Antibody mutations against a molybdopterin synthase sulfur carrier subunit

The target was the sulfur carrier subunit of molybdopterin synthase from Planctomycetota, and the binder an antibody Fv. The site comprised a loop, the helix following it and a second loop nearby. All structures and binding effects here were computed, not measured.

Target sequence: MKVRVLFFASVADAAGTRSLDAELGNRATVADLRRKLEKDRPRLAGRLGKCAAAVNTVVVSPARALADGDEVAFLPPVSGGAE

Starting Fv: VH: EVKLEESGGGLVQPGGSMKLSCAASGFTISNYFMDWVRQSPEKGLEWVAEIQNPKGGFAIHYAESVKGRFTVSRDDSKSSVYLQMNSLRAEDTGIYYCSGHPYGYWGQGTLVTVSA VL: QVVLTQSPGIMSASPGEKVTITCSASSSVDYFYWFQQKPGTSPKLWIYSVDELASGVPARFRGSGSGTSYSLTISRMEAEDAATYYCQQNGDNTLTFGGGTKLEIK

Backbone model:
Amino acid sequence: MKVRVLFFASVADAAGTRSLDAELGNRATVADLRRKLEKDRPRLAGRLGKCAAAVNTVVVSPARALADGDEVAFLPPVSGGAE
Amino acid sequence: EVKLEESGGGLVQPGGSMKLSCAASGFTISNYFMDWVRQSPEKGLEWVAEIQNPKGGFAIHYAESVKGRFTVSRDDSKSSVYLQMNSLRAEDTGIYYCSGHPYGYWGQGTLVTVSA
Amino acid sequence: QVVLTQSPGIMSASPGEKVTITCSASSSVDYFYWFQQKPGTSPKLWIYSVDELASGVPARFRGSGSGTSYSLTISRMEAEDAATYYCQQNGDNTLTFGGGTKLEIK
Repeated sequence: MKVRVLFFASVADAAGTRSLDAELGNRATVADLRRKLEKDRPRLAGRLGKCAAAVNTVVVSPARALADGDEVAFLPPVSGGAE
Repeated sequence: EVKLEESGGGLVQPGGSMKLSCAASGFTISNYFMDWVRQSPEKGLEWVAEIQNPKGGFAIHYAESVKGRFTVSRDDSKSSVYLQMNSLRAEDTGIYYCSGHPYGYWGQGTLVTVSA
Repeated sequence: QVVLTQSPGIMSASPGEKVTITCSASSSVDYFYWFQQKPGTSPKLWIYSVDELASGVPARFRGSGSGTSYSLTISRMEAEDAATYYCQQNGDNTLTFGGGTKLEIK
């Protein structure tokens, strides 16, 4: 399957883009996508686990199964004091 | 609360047919691939069939051991999944579960016994 | 199809012992999971995406591995951890489970 990935703030800087398409197996979860992205882009390593994830604008757990054409956003912690 | 309830199991002779049902509540099954998984003392857990969600085009896959004999279907408007089992064999005996990937919720299962 | 081989088939551990259960795959797998099952109950998702604990799973559990070699570790055995553990992989169009490891409390 193919999903659209959106990166925000410092995560976009580490990713080197604000968006990309990712190819996944048909049974991938958000956690599987995160693992693939951190493997494919070493500057993301250790960063996506700190993010909230939203699928089609809804915040979800990392266990959420993905579908073809889903849009996944990684939202870093609020800067300026929040972790 | 999330619930999955399998039904339709029972005793059947070899070569017979049976239809299992799975009713889901407390979550939106249209977001999930739905699977049938069976369990027996001899084989443990064994995947049987998948039916993909609407975004996956309702694609269907079967374990080799059941191809041509079993048919999976879903009705997302009724939050339900079905397994039609034909040409049943003794080795199809087991507890049948339905679940959505990645199997975060399981029902109690329904027992199918294929015996002469 | 990918064959998953769990080791050991049965083991016992005393409270507080470290427990390691292994699962090897006949070929590299894409996605990897662990399930816990207690007698008379349905399986429960325990670890997903190799190393992510499912909701409600105690922090003493850890998943690890890559390629063809995976493990579930309990840092300190508790009586409630006695159960059968199944590994599971999914590929494009097929899924397989391991044969299970029965973990008993001494």

Numbering is sequential along each chain. Binder residues are marked VH or VL, and unmarked ones are the target's. The starting Fv served as the first lead.

The first variant combined VH Phe33→Ala, VL Tyr31→Phe and VL Ser49→Met. VH Phe33, in CDR-H1, packed on Asn26 and Arg27. VL Tyr31, in CDR-L1, hydrogen-bonded to the Gly25 backbone and lay against Ala28 and Asp32. VL Ser49, in CDR-L2, touched Ala31 and hydrogen-bonded to Thr29, Asp32 and Arg35. In predicted binding, this was a large step backward. No reliable pose emerged, perhaps because a packing ring and the hydroxyls were lost together.

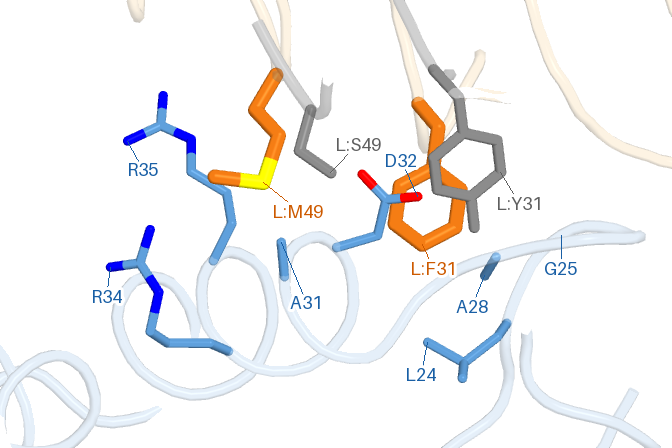
VL Tyr31→Phe and VL Ser49→Met near Gly25, Asp32 and Arg35, with old side chains gray, new ones orange and target residues blue. Here and below, any dashes link polar atoms that lie close in one sampled model; only those that persist from model to model count as bonds in the text.

Next came VH Phe33→Asn with VL Asn90→Glu and VL Asn93→Ser in CDR-L3. VL Asn90, like VH Phe33, rested on Arg27, while VL Asn93 had no lasting contact. The variant was one to drop, predicted to bind far worse. Its placement was uncertain. Arg27 already paired with VH Asp35 and VH Glu50, so another carboxylate may have been poor compensation for the ring.

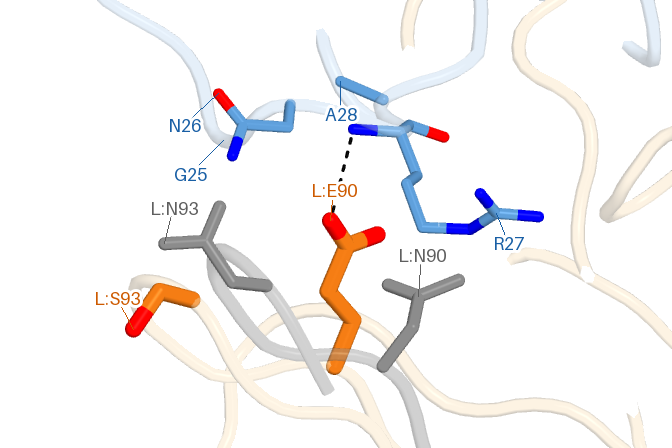
VL Asn90→Glu and VL Asn93→Ser near Asn26 and Arg27.

VL Tyr31→Met and VL Ser49→Asp changed two residues that contacted Asp32. With these applied, computed binding fell steeply. The Fv found no convincing pose. Methionine cannot replace the tyrosine's hydrogen bond, and an aspartate beside Asp32 would plausibly be repelled.

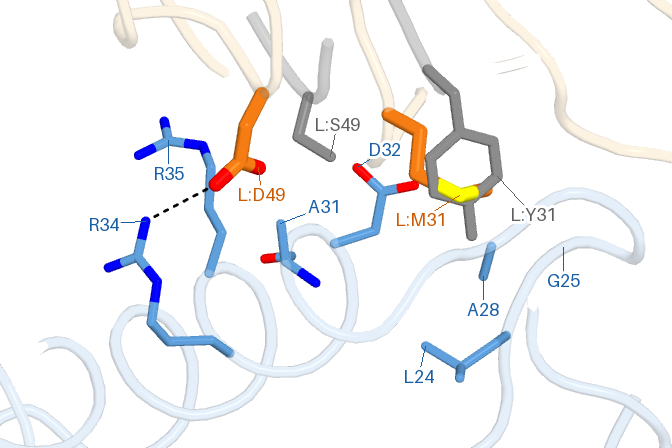
VL Tyr31→Met and VL Ser49→Asp near Gly25, Ala31 and Asp32.

VH Tyr103→Phe, in CDR-H3, was paired with VL Asn90→Thr. The tyrosine grazed Arg27, and the asparagine packed on it. In silico this looked like a major upgrade, and it became the current lead. Both new residues contacted Arg27 much as before. VL Tyr31 now reached it too and VL Glu52 touched Ala31, while VL Ser49 lost its bond to Thr29. Less polar neighbors may have fitted better around the arginine, but neither mutation can be credited alone.

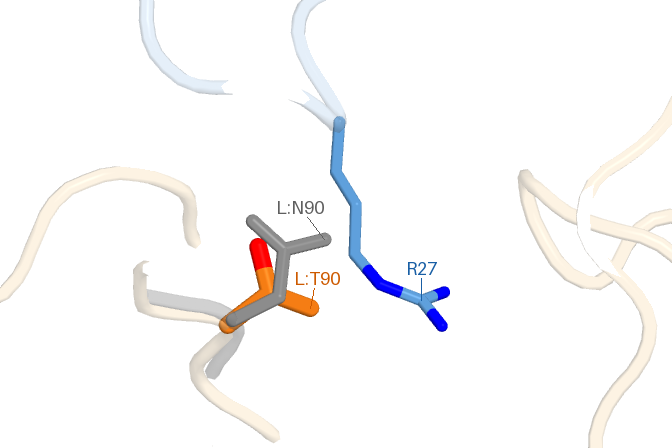
VL Asn90→Thr beside Arg27.

The next variant carried VH Pro102→Thr and VL Ser49→Gly. The CDR-H3 proline sat on Thr29, and the serine held Ala31, Asp32 and Arg35. With these, the model appeared to bind far less tightly. No pose could be trusted. Glycine lacks the hydroxyl that bonded to Asp32, and both changes may have loosened their loops.

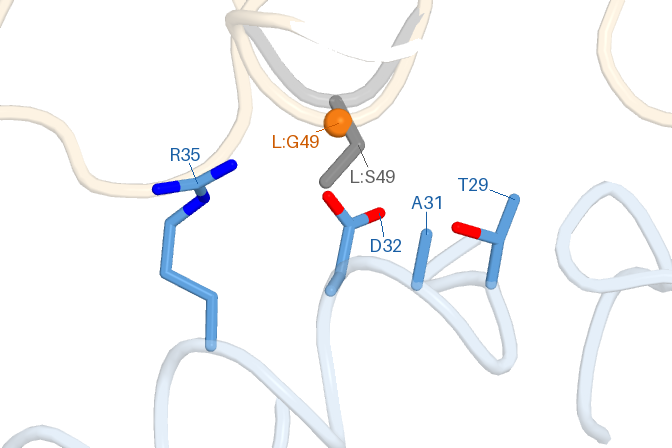
VL Ser49→Gly near Ala31, Asp32 and Arg35.

VH Phe33→Ser and VL Tyr31→Val replaced the rings lying along the target loop from Gly25 to Ala28. Predicted binding took a large step back from the current lead. The complex was poorly defined, probably because such short side chains could not cover the loop.

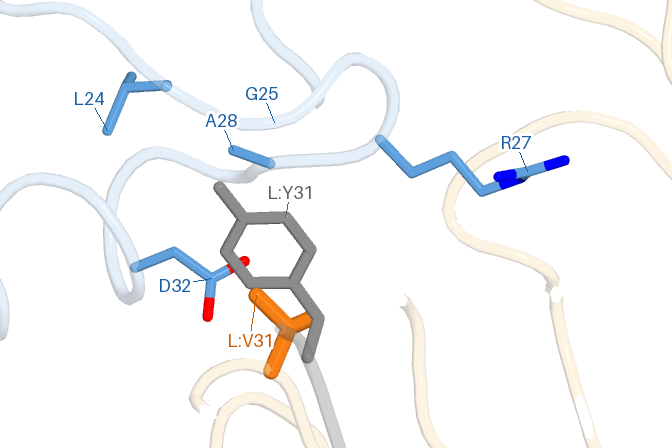
VL Tyr31→Val near Gly25, Arg27 and Asp32.

VL Tyr48→Leu altered a framework residue that packed on Ala31, Pro62 and Ala63 and hydrogen-bonded to the Ala63 backbone. This was a keeper, predicted to bind better, and it became the current lead. Leucine retained only the alanine contacts, and VL Ser49 lost its backbone bond to Arg35. However, VH Pro102 reached Ala63, and VL Tyr33 gained hydrogen bonds to Thr29 and Asp32. The smaller side chain seems to have let its neighbors settle against the target.

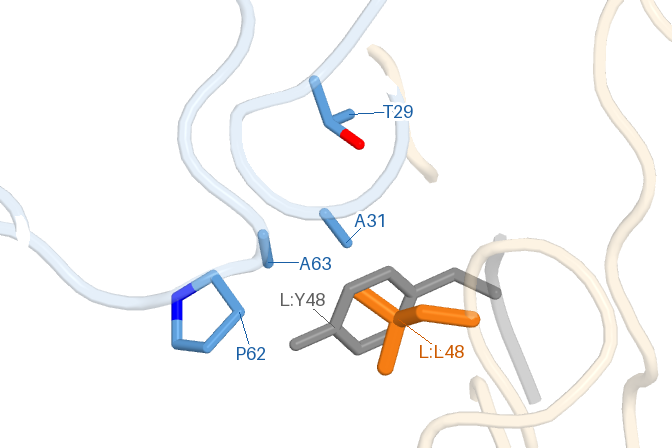
VL Tyr48→Leu among Thr29, Ala31, Pro62 and Ala63.

VH Ile29→Phe changed a CDR-H1 residue with no persistent target contact. Expected binding went down. The phenylalanine made no contact either, while VH Lys55 met Ala67 and VL Tyr31 slipped off Arg27. Any effect was presumably indirect, through the loop's shape.

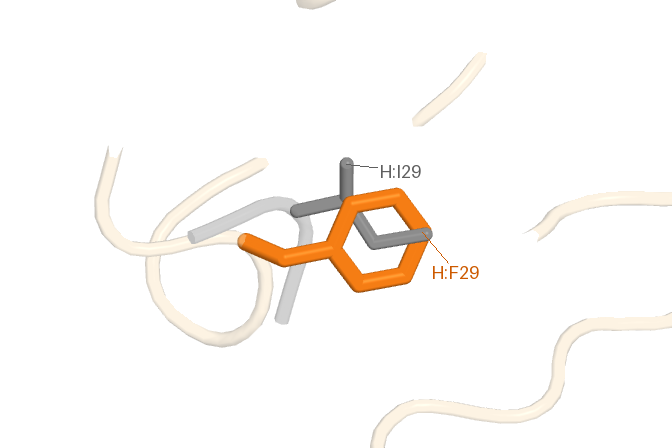
VH Ile29→Phe, with no target residue close enough to draw.

VH Lys55→Tyr came with VL Ser49→Tyr. The CDR-H2 lysine only brushed Ala67, Asp68 and Asp70, whereas the serine hydrogen-bonded to Asp32 and the Ala31 backbone. The calculation showed a severe downgrade and gave no dependable pose. A tyrosine may be too bulky where the serine met the helix, though the lost lysine charge could also matter.

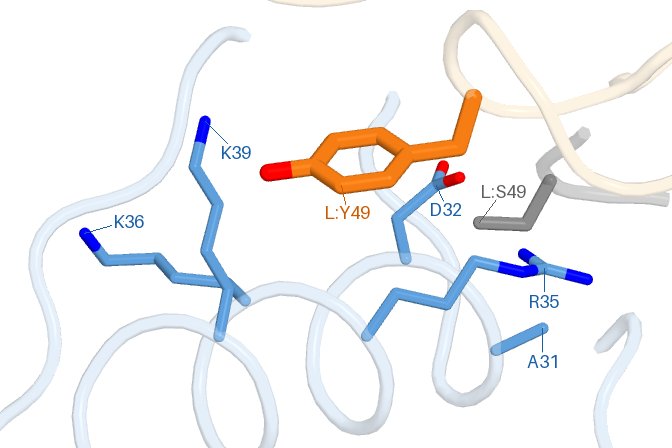
VL Ser49→Tyr near Ala31, Asp32, Arg35 and Lys36.

VH Phe103→Glu and VL Leu48→Ile followed. The phenylalanine skimmed Arg27, and the leucine covered Ala31 and Ala63. The modelled Fv appeared to bind less tightly. Isoleucine kept both contacts and glutamate touched Arg64, without a salt bridge. VH Pro102 left Ala63, VL Tyr31 left Arg27, and VL Tyr33 lost Thr29. The new charge or the different branching may have disturbed the fit.

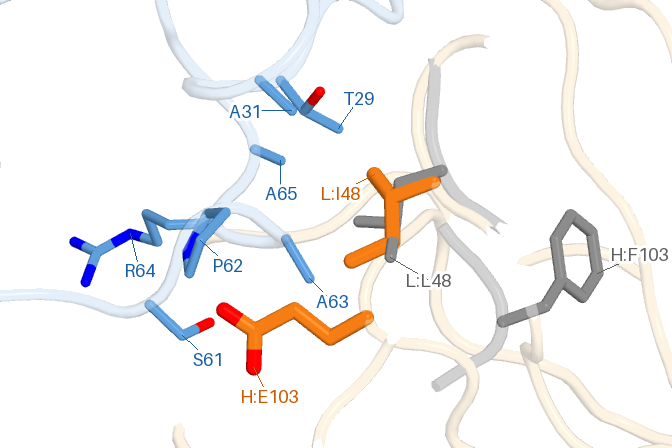
VL Leu48→Ile and VH Phe103→Glu near Ala31, Ala63 and Arg64.

Another variant joined VH Pro102→Tyr, VL Tyr31→Asn and VL Asn93→Leu. The proline lay on Thr29 and Ala63, the tyrosine spanned Gly25 to Asp32, and the asparagine barely reached Asn26. This was a large predicted setback, with no settled pose. Crowding at the proline's site and lost coverage at the tyrosine's were both plausible causes.

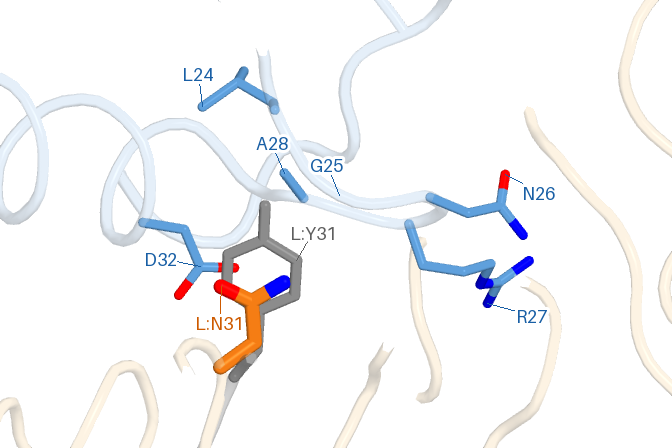
VL Tyr31→Asn near Gly25, Arg27, Ala28 and Asp32.

VL Tyr33→Asp and VL Ser49→Thr changed residues that both hydrogen-bonded to Asp32, with the tyrosine also bonding to Thr29. This one was discarded, predicted to bind far worse. Threonine kept the Asp32 bond and touched Arg35, but the aspartate made no stable contact. VL Leu95 met Arg27, while VL Tyr31 lost it and VH Pro102 lost Ala63. Replacing a donor with an acid near Asp32 seemed the likelier cause.

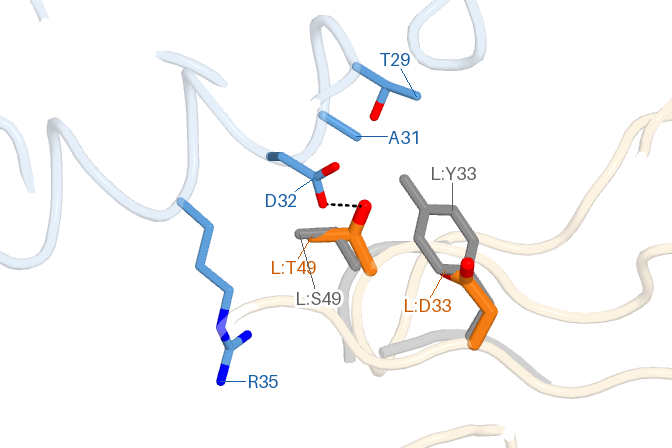
VL Tyr33→Asp and VL Ser49→Thr near Thr29, Asp32 and Arg35.

VH Pro102→Thr was then combined with VL Val50→Ala and VL Thr94→Pro. The proline packed on Thr29 and Ala63, the CDR-L2 valine on Arg35, and the CDR-L3 threonine on nothing consistently. Computed binding declined. VH Thr102 bonded to the Arg27 backbone, VL Ala50 scarcely reached Arg35, and VL Pro94 stayed clear. Although VH Phe103 and VL Leu95 gained packing on Arg27, VH His101 lost its packing and hydrogen bonds there, suggesting that CDR-H3 had shifted.

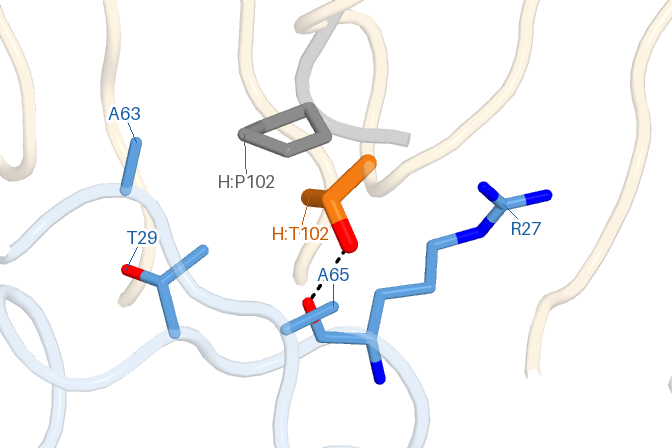
VH Pro102→Thr near Arg27, Thr29 and Ala63.

VH His101→Phe was tried with VL Val50→Ala. The histidine packed on and hydrogen-bonded to Arg27, and the valine leaned on Arg35. In silico it looked like a wash, so the current lead stood. Phenylalanine spread over Arg27, Ala28, Thr29 and Ala65, while alanine just grazed Arg35. Broader packing may have offset the lost hydrogen bonds.

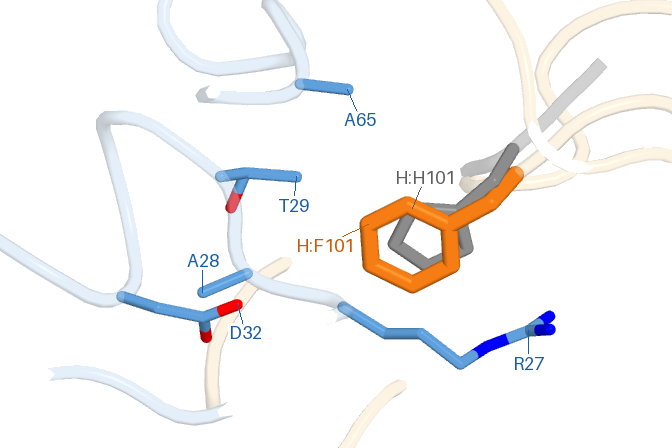
VH His101→Phe near Arg27, Ala28, Thr29 and Ala65.

VL Tyr31→His was paired with VL Glu52→Ile. The tyrosine bonded to Gly25 and covered the loop, while the CDR-L2 glutamate formed a salt bridge with Arg34 and touched Pro62. The model appeared to bind much less tightly. Histidine retained only Ala28 and Asp32, and isoleucine packed on Ala31 and Pro62. Nonpolar contact apparently could not replace the lost polar anchors.

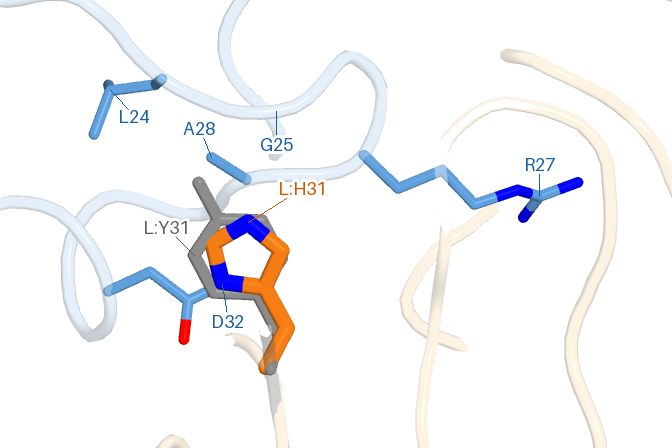
VL Tyr31→His near Gly25, Arg27, Ala28 and Asp32.

VH Gly57→Asn in CDR-H2 and VL Asp30→Leu in CDR-L1 accompanied VL Val50→Ala. Only the valine had a regular contact, with Arg35. In predicted binding this improved on the current lead, which it replaced. Asparagine stayed off the target, leucine brushed Gly25, and alanine brushed Arg35. VL Glu52 added packing on Arg34, and VL Leu95 on Arg27. These contacts explained little, and no single mutation could claim the gain.

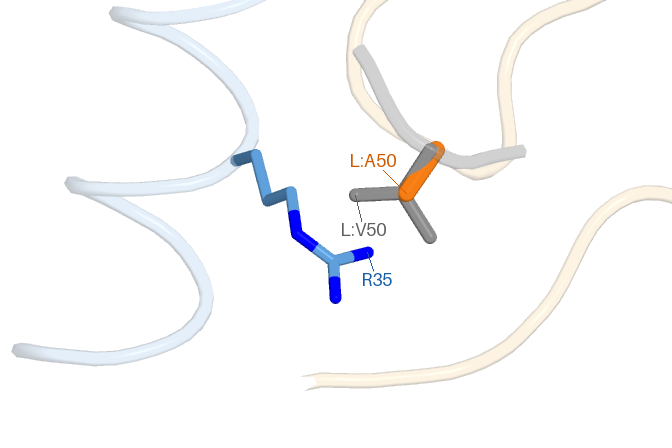
VL Val50→Ala beside Arg35.

That variant was the best overall, with a confidently modelled interface and far better predicted binding than the start. It carried VH Gly57→Asn, VH Tyr103→Phe, VL Asp30→Leu, VL Tyr48→Leu, VL Val50→Ala and VL Asn90→Thr.

Final Fv: VH: EVKLEESGGGLVQPGGSMKLSCAASGFTISNYFMDWVRQSPEKGLEWVAEIQNPKGNFAIHYAESVKGRFTVSRDDSKSSVYLQMNSLRAEDTGIYYCSGHPFGYWGQGTLVTVSA VL: QVVLTQSPGIMSASPGEKVTITCSASSSVLYFYWFQQKPGTSPKLWILSADELASGVPARFRGSGSGTSYSLTISRMEAEDAATYYCQQTGDNTLTFGGGTKLEIK

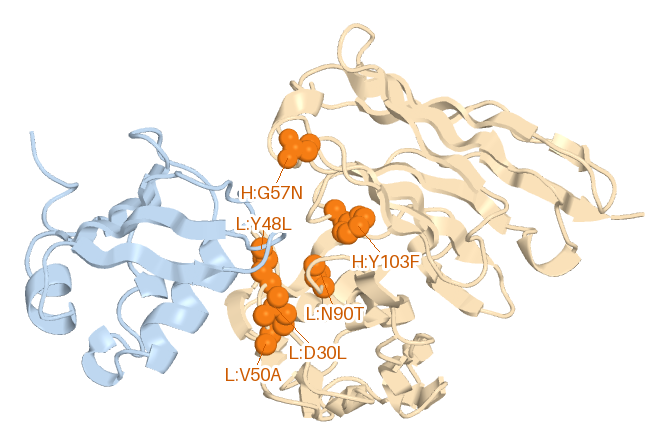
The final complex, with the target pale blue, the binder pale orange and side chains differing from the start as orange spheres.

The predictions favored enclosing Arg27 with acids at VH 35 and VH 50, rings at VH 33, VH 101 and VL 31, and leucine at VL 95. They favored hydroxyls toward Asp32 from VL Tyr33 and VL Ser49, with VL Tyr31 also bonding to Gly25, and acids at VL 51 and VL 52 facing Arg34 and Arg35. Around Ala31 and Ala63, compact nonpolar side chains did best: leucine at VL 48 and proline at VH 102.

The models argued against acids near Asp32, bulk at VL 49, and shrinking the rings along the target loop. Every variant that replaced VH Phe33, VL Tyr31 or VL Ser49 had far worse predicted binding, although each carried more than one mutation, so the case for keeping those residues rested on recurrence.